Engineer: A histidine sits midway along one helix of this site, surrounded by a proline and leucines. The target is a bacterial four helix bundle protein, and the binder is a nanobody.

Target sequence: MDKRTFSFESLDAYRVARRLVCEVYELQKRFPVEERYALCDQIRRAVISVTSNIAEGSGRKSYKEKIHFIEISFGSLTETFSQLINAQDLGYLSENDVENIRPLFNHVAALLSNLKKRYERESSKP

Starting nanobody: EVQLVESGGGLVQAGGSLRLSCVASGIAISKLNLAWYRQPPGNERDWVATIIHSTLYYADSVKGRFTVSRDNAKNTLYLQMNSLEPEDTATYYCWDIDRNIWGQGTLVTVSS

In silico complex, binder last:
């Protein structure tokens, strides 16, 4: 039986970003308990914001607002990756841990860029 | 210059299997981060699967039915498609994520 779905659920950027959320949640489990309400909390909020801002933009009427939320999503993506580098520097993650997930971040970044370009093209239609 | 050429598409009965190939040239395929996309007739391209280094990601609609593999000696990425359904009818594309290079596509038609 088909369920009614929101339009953002079919966006490739959203679908792959959901995978990214799961992977980051697995990595932050390795952080020490002292970080539970510090780095763990921050990185969970940042990576959730990647998907949340894609969804928010999809519901906006103007393409200018849609593009703005995609830019915020991209900012949350880079913030999340910076926090993984912090975790590596603090000894919570190995260099391999960070390098193994980097291409998934690159995949989401490319999909966000493509979505932004699509909105830019649609906003300039005569 | 990196080029991607897909092949292996064709007509297949529902429930059948088909293996698509994406041959890379200009660089070793082990250095590429690649995705499979498909475009059903009259629709936008949908993500199918991605290989990043040796990690595989699949769209929910194909998980358990489709498998990606890579043959470095033949410089080829494969998409093994099992338990095909009419909804899998589409032109299938290989995509180099980092260089934004697409192949020409190969048509898969699944008849009921």
């Amino acid at each position: 039986m088909d369920k009614r779905t929101f339009s953002f659920e079919s966006l490739d950027a959203y679908r792959v970003a959901r995978r990214l959320v799961c992977e980051v949640y697995e990595l932050q489990k390795r952080f020490p308990v002292e970080e539970r309400y510090a780095l763990c909390d921050q990185i969970r909020r940042a990576v959730i914001s990647v998907t949340s801002n894609i969804a928010e933009g999809s519901g906006r009427k103007s393409y200018k607002e849609k593009i703005h939320f995609i830019e915020i999503s991209f900012g949350s993506l880079t913030e999340t990756f910076s926090q993984l580098i912090n975790a590596q520097d603090l000894g919570y993650l190995s260099e391999n841990d960070v390098e193994n997930i980097r291409p998934l971040f690159n995949h989401v970044a490319a999909l966000l860029s493509n979505l932004k370009k699509r909105y830019e093209r649609e906003s300039s239609k005569p | 210059e990196v080029q991607l050429v897909e092949s292996g598409g064709g007509l297949v009965q529902a429930g059948g299997s088909l293996r698509l190939s994406c041959v890379a040239s200009g660089i070793a395929i082990s250095k590429l981060n690649l995705a499979w996309y498909r475009q059903p007739p009259g629709n936008e391209r949908d993500w199918v699967a991605t290989i990043i280094h040796s990690t595989l990601y699949y769209a929910d609609s194909v998980k358990g039915r489709f498998t990606v593999s890579r043959d470095n000696a033949k410089n080829t990425l494969y998409l093994q498609m099992n338990s095909l359904e009419p909804e899998d009818t589409a032109t299938y594309y290989c995509w180099d994520i980092d260089r934004n290079i697409w192949g020409q596509g190969t048509l898969v038609t699944v008849s009921s």

What holds them together at the outset?

Analyst: Every structure and outcome here comes from prediction, with no binding measured. Numbering runs sequentially along each chain, without an antibody scheme. The histidine is target His107, contacted by binder Trp47, Thr50 and Ile97. Binder Asn33, Ile52 and Tyr57 cover neighboring Pro103 and Leu104. On another target helix, Arg19 forms a salt bridge with binder Asp60.

Engineer: What happens with I52G and Y57F, both in CDR2?

Analyst: Predicted affinity increases greatly, and this candidate becomes the reference. Gly52 gives up most of isoleucine's contact with target Pro103 and Leu104, while Phe57 keeps Leu104 and adds Glu23. The pose shifts: binder Tyr37 reaches His107, Asp46 pairs with target Arg15, and Ser54 hydrogen-bonds to target Asn100. Shedding bulk may let the nanobody settle differently, though neither change is isolated.

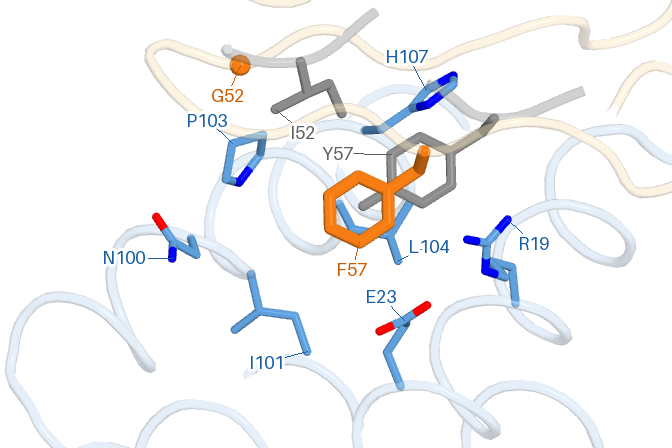
Y57F and I52G near target Glu23, Pro103 and Leu104, with old side chains gray, new ones orange and target residues blue. The close-ups each come from a single predicted structure, whose polar contacts are dashed; a bond that most other predictions lack is treated as absent in the text.

Engineer: And G52S with Y58R, in the same loop?

Analyst: That candidate is predicted to bind much more weakly. Ser52 rests against target Pro103, but Arg58 loses tyrosine's backbone hydrogen bond to target Arg19, and the bond from binder Ser54 to target Asn100 disappears. A positive charge beside Arg19 may be unwelcome.

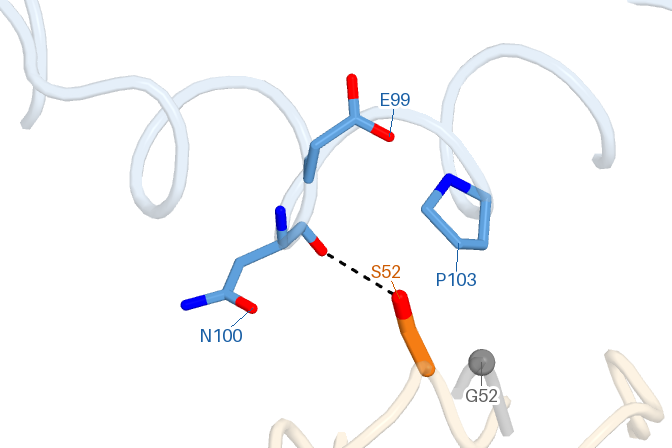
G52S beside target Glu99, Asn100 and Pro103.

Engineer: How about H53P in CDR2 and N100D in the binder's CDR3?

Analyst: The pair comes out ahead in the prediction and is carried forward. Pro53 grazes target Pro103, where histidine had no steady contact, and Asp100 brushes target Asn114 just as asparagine did. Proline might stiffen the loop, but the contacts don't explain the gain.

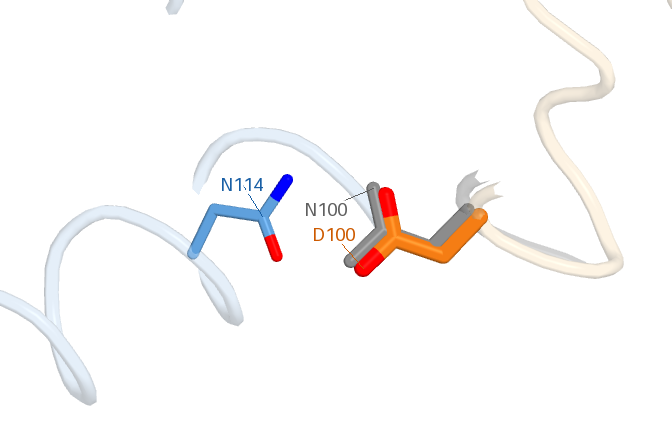
The binder's N100D near target Asn114.

Engineer: What do T55S and Y58L do in CDR2?

Analyst: They are expected to enhance affinity, and both join the reference. Ser55 retains threonine's packing and hydrogen bond to the backbone of target Asn100. Leu58 retains the bond to target Arg19, which uses the binder's backbone and so needs no aromatic ring. With the same contacts, the benefit has no clear source.

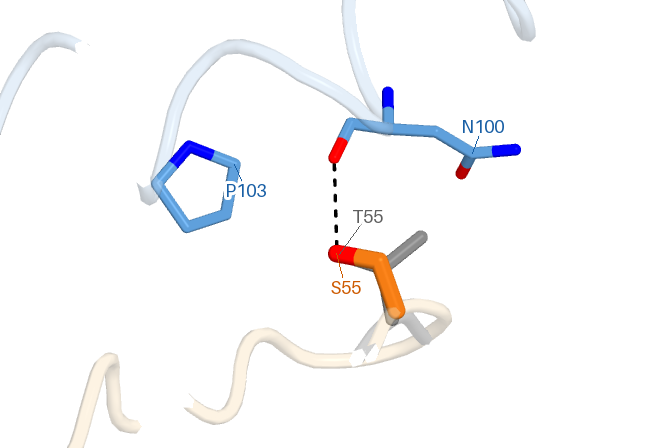
T55S beside target Asn100 and Pro103.

Engineer: Suppose CDR2 takes T50S and F57V.

Analyst: The candidate falls far behind in the prediction, with no reliable pose. In the reference, Thr50 touches target Pro103 and hydrogen-bonds to His107, while Phe57 spans Glu23 and Leu104. Trimming both may remove too much packing.

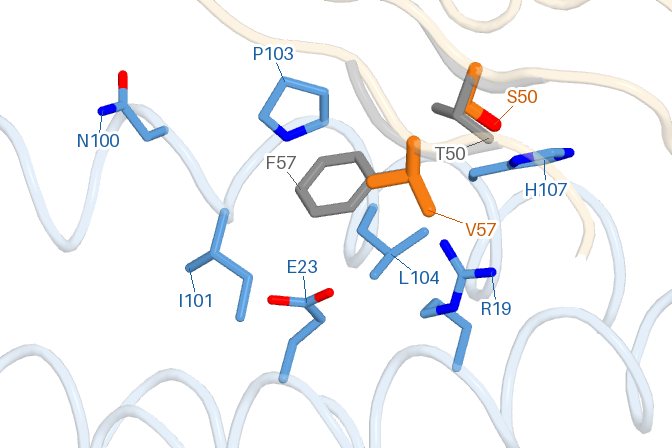
F57V and T50S laid onto the earlier pose, near target Glu23, Pro103, Leu104 and His107.

Engineer: What about restoring two starting residues, with G52I and S55T?

Analyst: Predicted affinity drops sharply. Ile52 lies against target Pro103, but Thr55 loses hold of target Asn100. Binder Trp47 gains contacts with Asp12 and Arg15, while Tyr37 leaves Asp12 and His107 and Trp95 leaves Leu111. Added bulk in CDR2 may disturb the fit farther away.

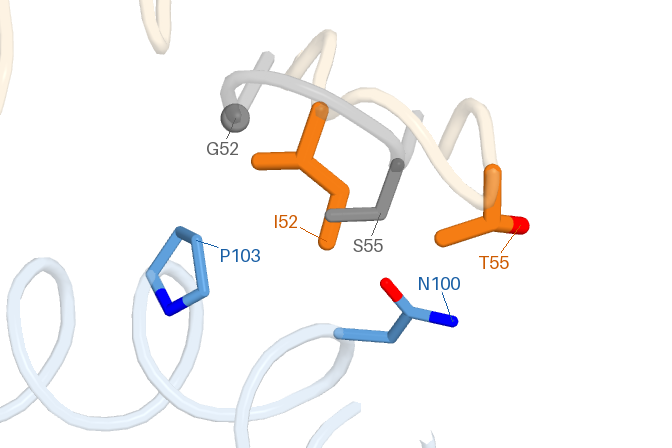
G52I and S55T beside target Asn100 and Pro103.

Engineer: And G52A with L58I?

Analyst: That one is predicted to bind more weakly. Ala52 adds packing with target Pro103, and Ile58 keeps the backbone bond to Arg19. Binder Ser54 even bonds to target Asn100, and binder Lys63 moves away from the like charge of Arg19. These contacts don't account for the loss.

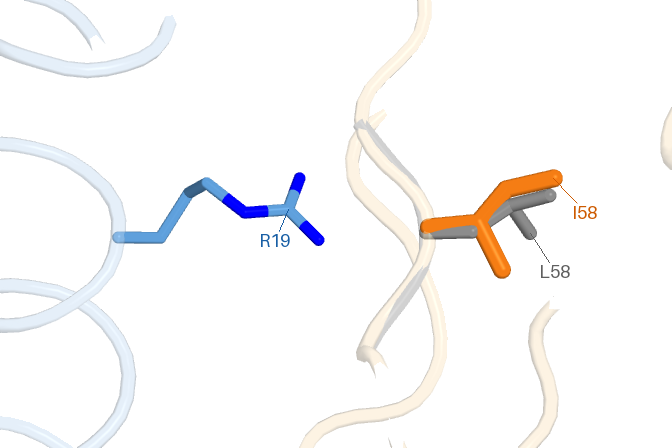
L58I beside target Arg19.

Engineer: How does F57S fare with D100E in CDR3?

Analyst: Together they are expected to reduce affinity greatly. Ser57 hydrogen-bonds to target Glu23 and touches Arg19 and Leu104, while Glu100 bonds to target Asn114. However, binder Leu58 loses its bond to Arg19. New polar contacts seem a poor trade for that bond and the ring's nonpolar surface.

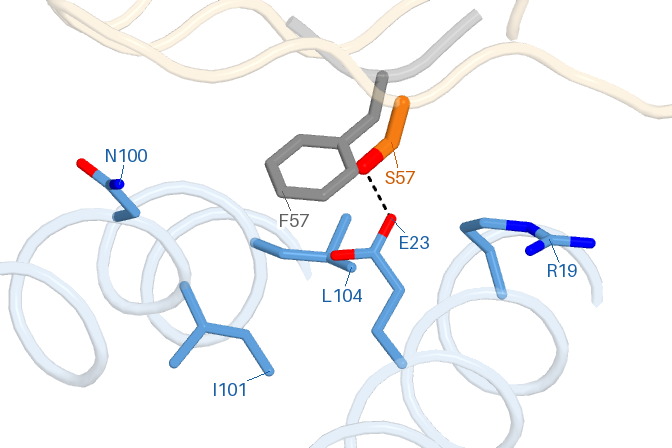
F57S among target Arg19, Glu23 and Leu104.

Engineer: What of F57L with W95Y, at the base of CDR3?

Analyst: It comes out far behind, and the prediction settles on no dependable pose. The reference's Trp95 covers target His107, Ala110 and Leu111, successive turns of one helix. Smaller side chains here and at position 57 may leave both patches poorly covered.

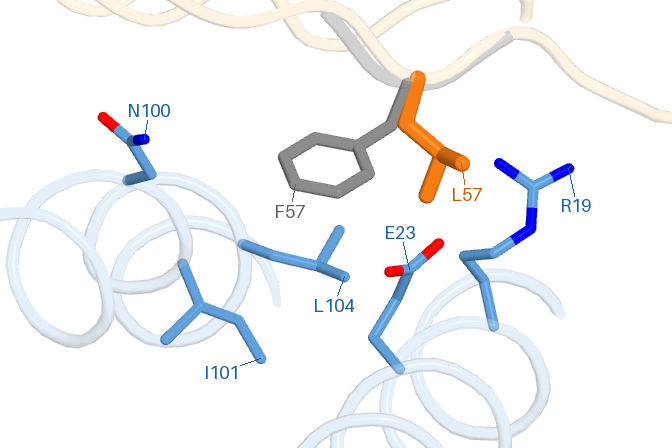
F57L laid onto the earlier pose, near target Glu23 and Leu104.

Engineer: And F57L paired with S55T?

Analyst: Predicted binding is much weaker. Thr55 preserves serine's contacts with target Asn100, whereas Leu57 touches Leu104 but misses Glu23. That suggests the ring's reach matters beyond its hydrophobicity, although threonine may share the blame.

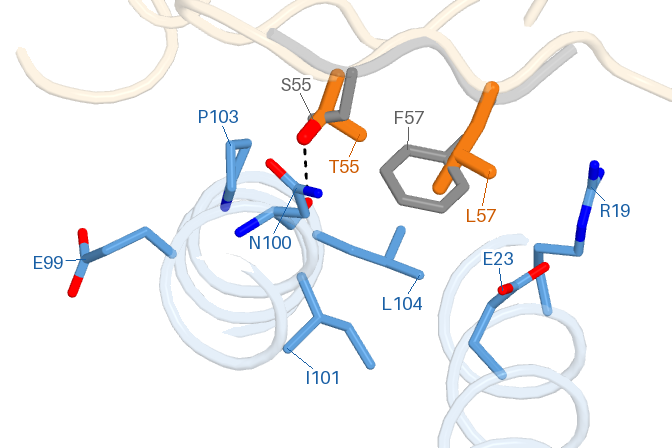
F57L and S55T near target Glu23, Asn100 and Leu104.

Engineer: What happens with T50S and W95Q?

Analyst: Predicted affinity decreases steeply. Ser50 still hydrogen-bonds to target His107 but, lacking threonine's methyl, loses Pro103. Gln95 only skims His107 and abandons Ala110 and Leu111. The hydrogen bond apparently cannot make up for the lost nonpolar packing.

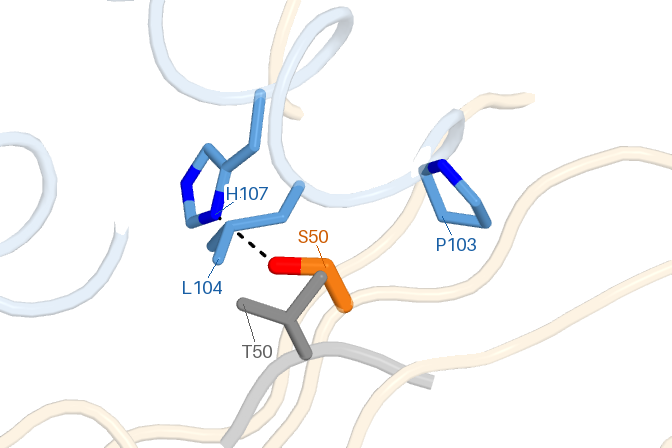
T50S beside target Pro103, Leu104 and His107.

Engineer: And S55H with W95S?

Analyst: This candidate comes out behind in the prediction. His55 touches target Asn100 without bonding to its backbone, and Ser95 makes no lasting contact. Binder Tyr37 and Trp47 both leave His107, and Leu58 loses its bond to Arg19. New contacts elsewhere, including binder Phe57 with target Ile101, may cushion the loss.

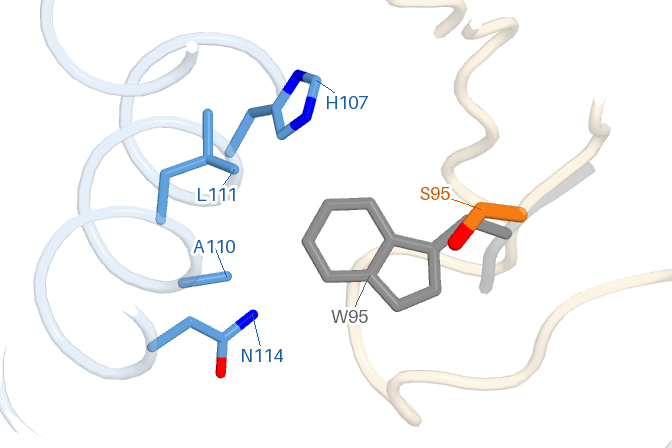
W95S facing target His107, Ala110, Leu111 and Asn114.

Engineer: How do G52L and F57M work out?

Analyst: They are expected to reduce affinity substantially. Leu52 hardly reaches target Pro103, and Met57 trades Glu23 for Arg19 while keeping Leu104. The pose moves, breaking binder Asp46's salt bridge with Arg15 and forming one between binder Glu44 and target Arg121. These flexible hydrophobic side chains seem to favor a poorer arrangement.

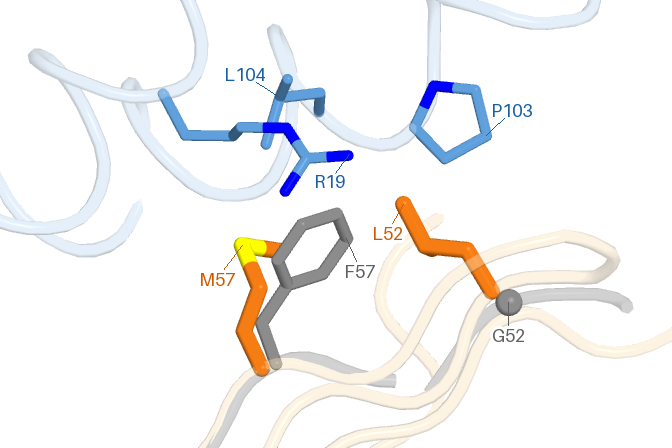
F57M and G52L near target Arg19, Pro103 and Leu104, with the old binder laid onto the new pose.

Engineer: What about S54G in CDR2 and D100N in CDR3?

Analyst: Predicted affinity is essentially unchanged, so the reference stands. Before and after, binder position 54 only grazes target Asn100, and binder position 100 only grazes Asn114. Both look peripheral, and Asp100's charge seems dispensable.

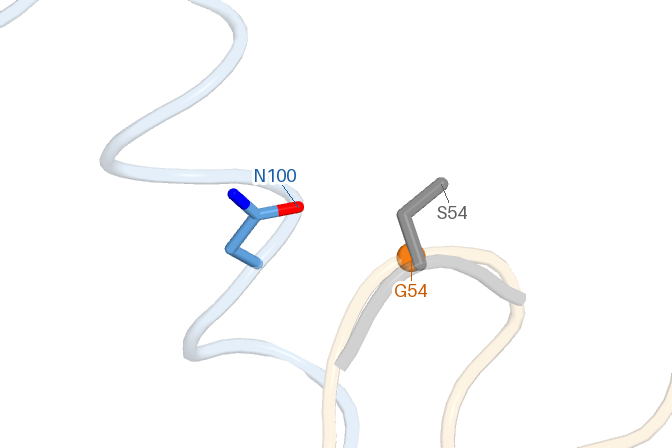
S54G near target Asn100.

Engineer: And N33Y in CDR1 with I97M in CDR3?

Analyst: The candidate is predicted to bind far more weakly. Tyr33 meets target Pro103 as asparagine did, and Met97 adds Asn106 to isoleucine's contact with His107. Yet binder Trp95 loses His107, so the longer side chains may be displacing it.

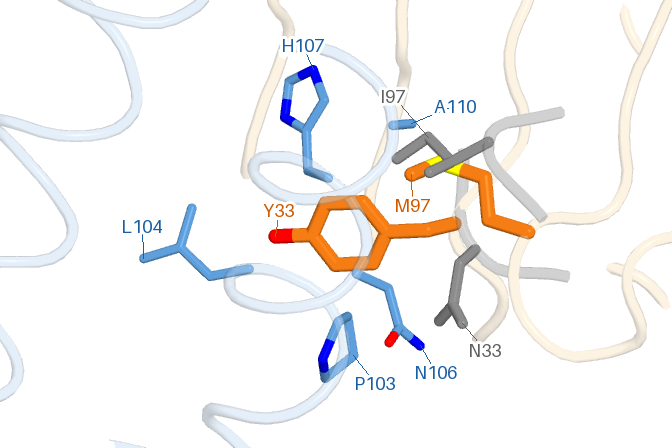
I97M and N33Y near target Pro103, Asn106 and His107.

Engineer: What comes of adding positive charges, with S55R and I97K?

Analyst: Predicted affinity falls a long way. Arg55 forms a salt bridge with target Glu23 but gives up serine's hold on Asn100. Lys97 still lies against His107, putting a charge where a nonpolar group sat. Either could outweigh the bridge and the extra contacts made by binder Pro53, Ser54 and Phe57.

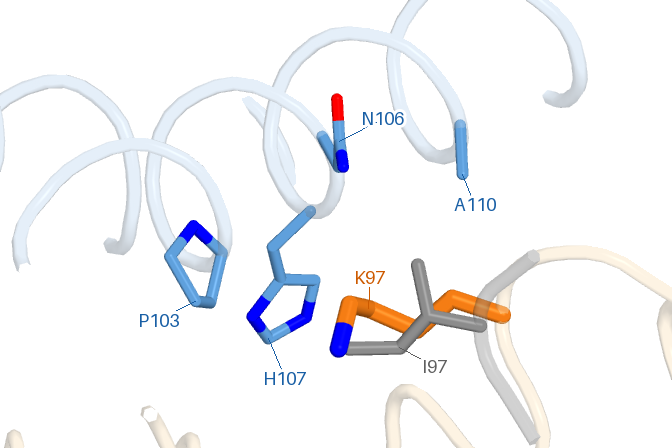
I97K beside target Asn106 and His107.

Engineer: And W95R with D98H, both in CDR3?

Analyst: They come out far behind in the prediction, with no trustworthy pose. Binder Asp98 only skims target Asn106 in the reference, so the likelier cause is replacing tryptophan with a charge over Ala110 and Leu111, though that isn't isolated.

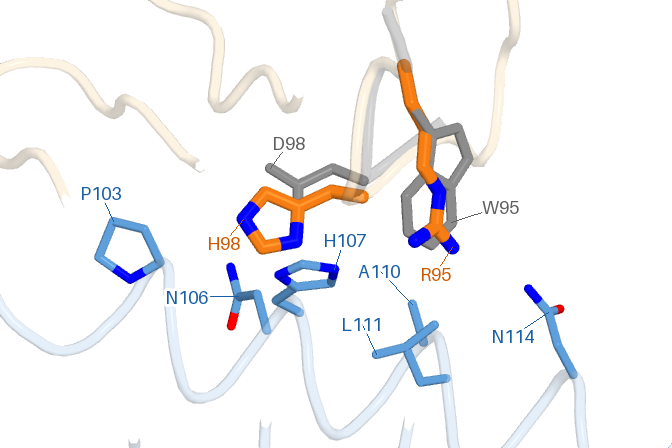
D98H and W95R laid onto the earlier pose, near target Asn106, His107, Ala110 and Leu111.

Engineer: How about G52N with S54Q?

Analyst: A large decrease in affinity is predicted. Asn52 presses against target Pro103, while Gln54 stays as marginal to target Asn100 as serine was. The loop may need glycine's small size or backbone freedom, but the contacts alone don't show why.

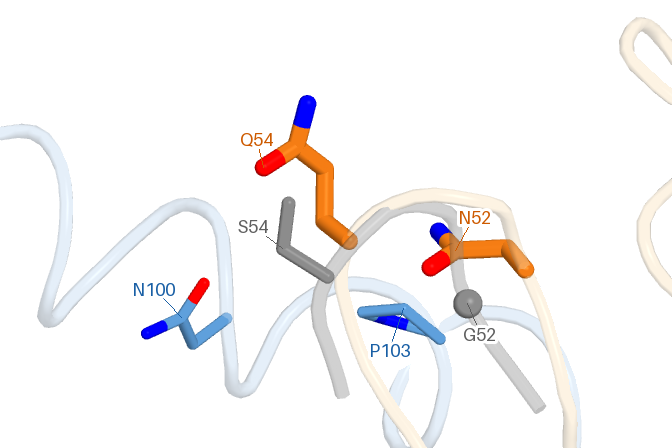
G52N and S54Q beside target Asn100 and Pro103.

Engineer: Which candidate is best overall?

Analyst: The one carrying I52G, H53P, T55S, Y57F, Y58L and N100D. It is predicted to bind much more tightly than the starting nanobody, with a confidently modelled interface.

Final sequence: EVQLVESGGGLVQAGGSLRLSCVASGIAISKLNLAWYRQPPGNERDWVATIGPSSLFLADSVKGRFTVSRDNAKNTLYLQMNSLEPEDTATYYCWDIDRDIWGQGTLVTVSS

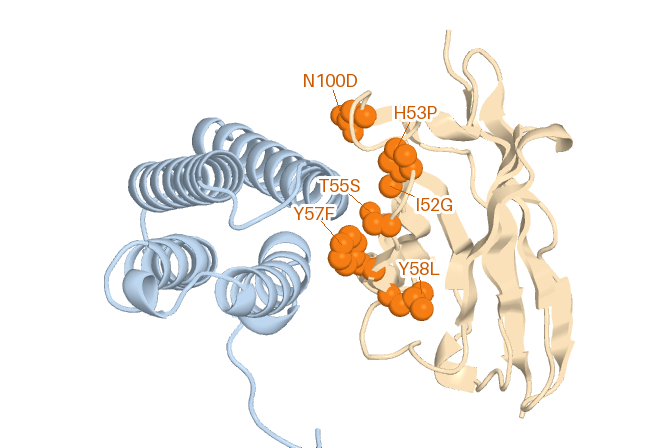
The final complex, with the target pale blue, the binder pale orange and side chains that differ from the start as orange spheres.

Engineer: So what does this target want from a binder?

Analyst: The predictions favor surrounding target His107 with binder Tyr37, Trp47, Thr50, Trp95 and Ile97, with Tyr37 and Thr50 supplying hydrogen bonds. They favor a broad aromatic at binder position 95 over Ala110 and Leu111, and phenylalanine at 57 across Glu23 and Leu104. Small residues suit CDR2's approach to the helix: glycine at 52 beside Pro103, and serine at 55 bonding to the backbone of target Asn100.

On the other helix, binder Arg45, Asp46 and Asp60 pair with target Asp12, Arg15 and Arg19, respectively, while Leu58's backbone also holds Arg19.

Because changes come in pairs, individual effects remain inferences. Still, the predictions argue against any side chain at binder position 52, against losing the rings of Phe57 or Trp95, against longer residues at 33 and 97, and against trading nonpolar packing for an extra hydrogen bond or salt bridge.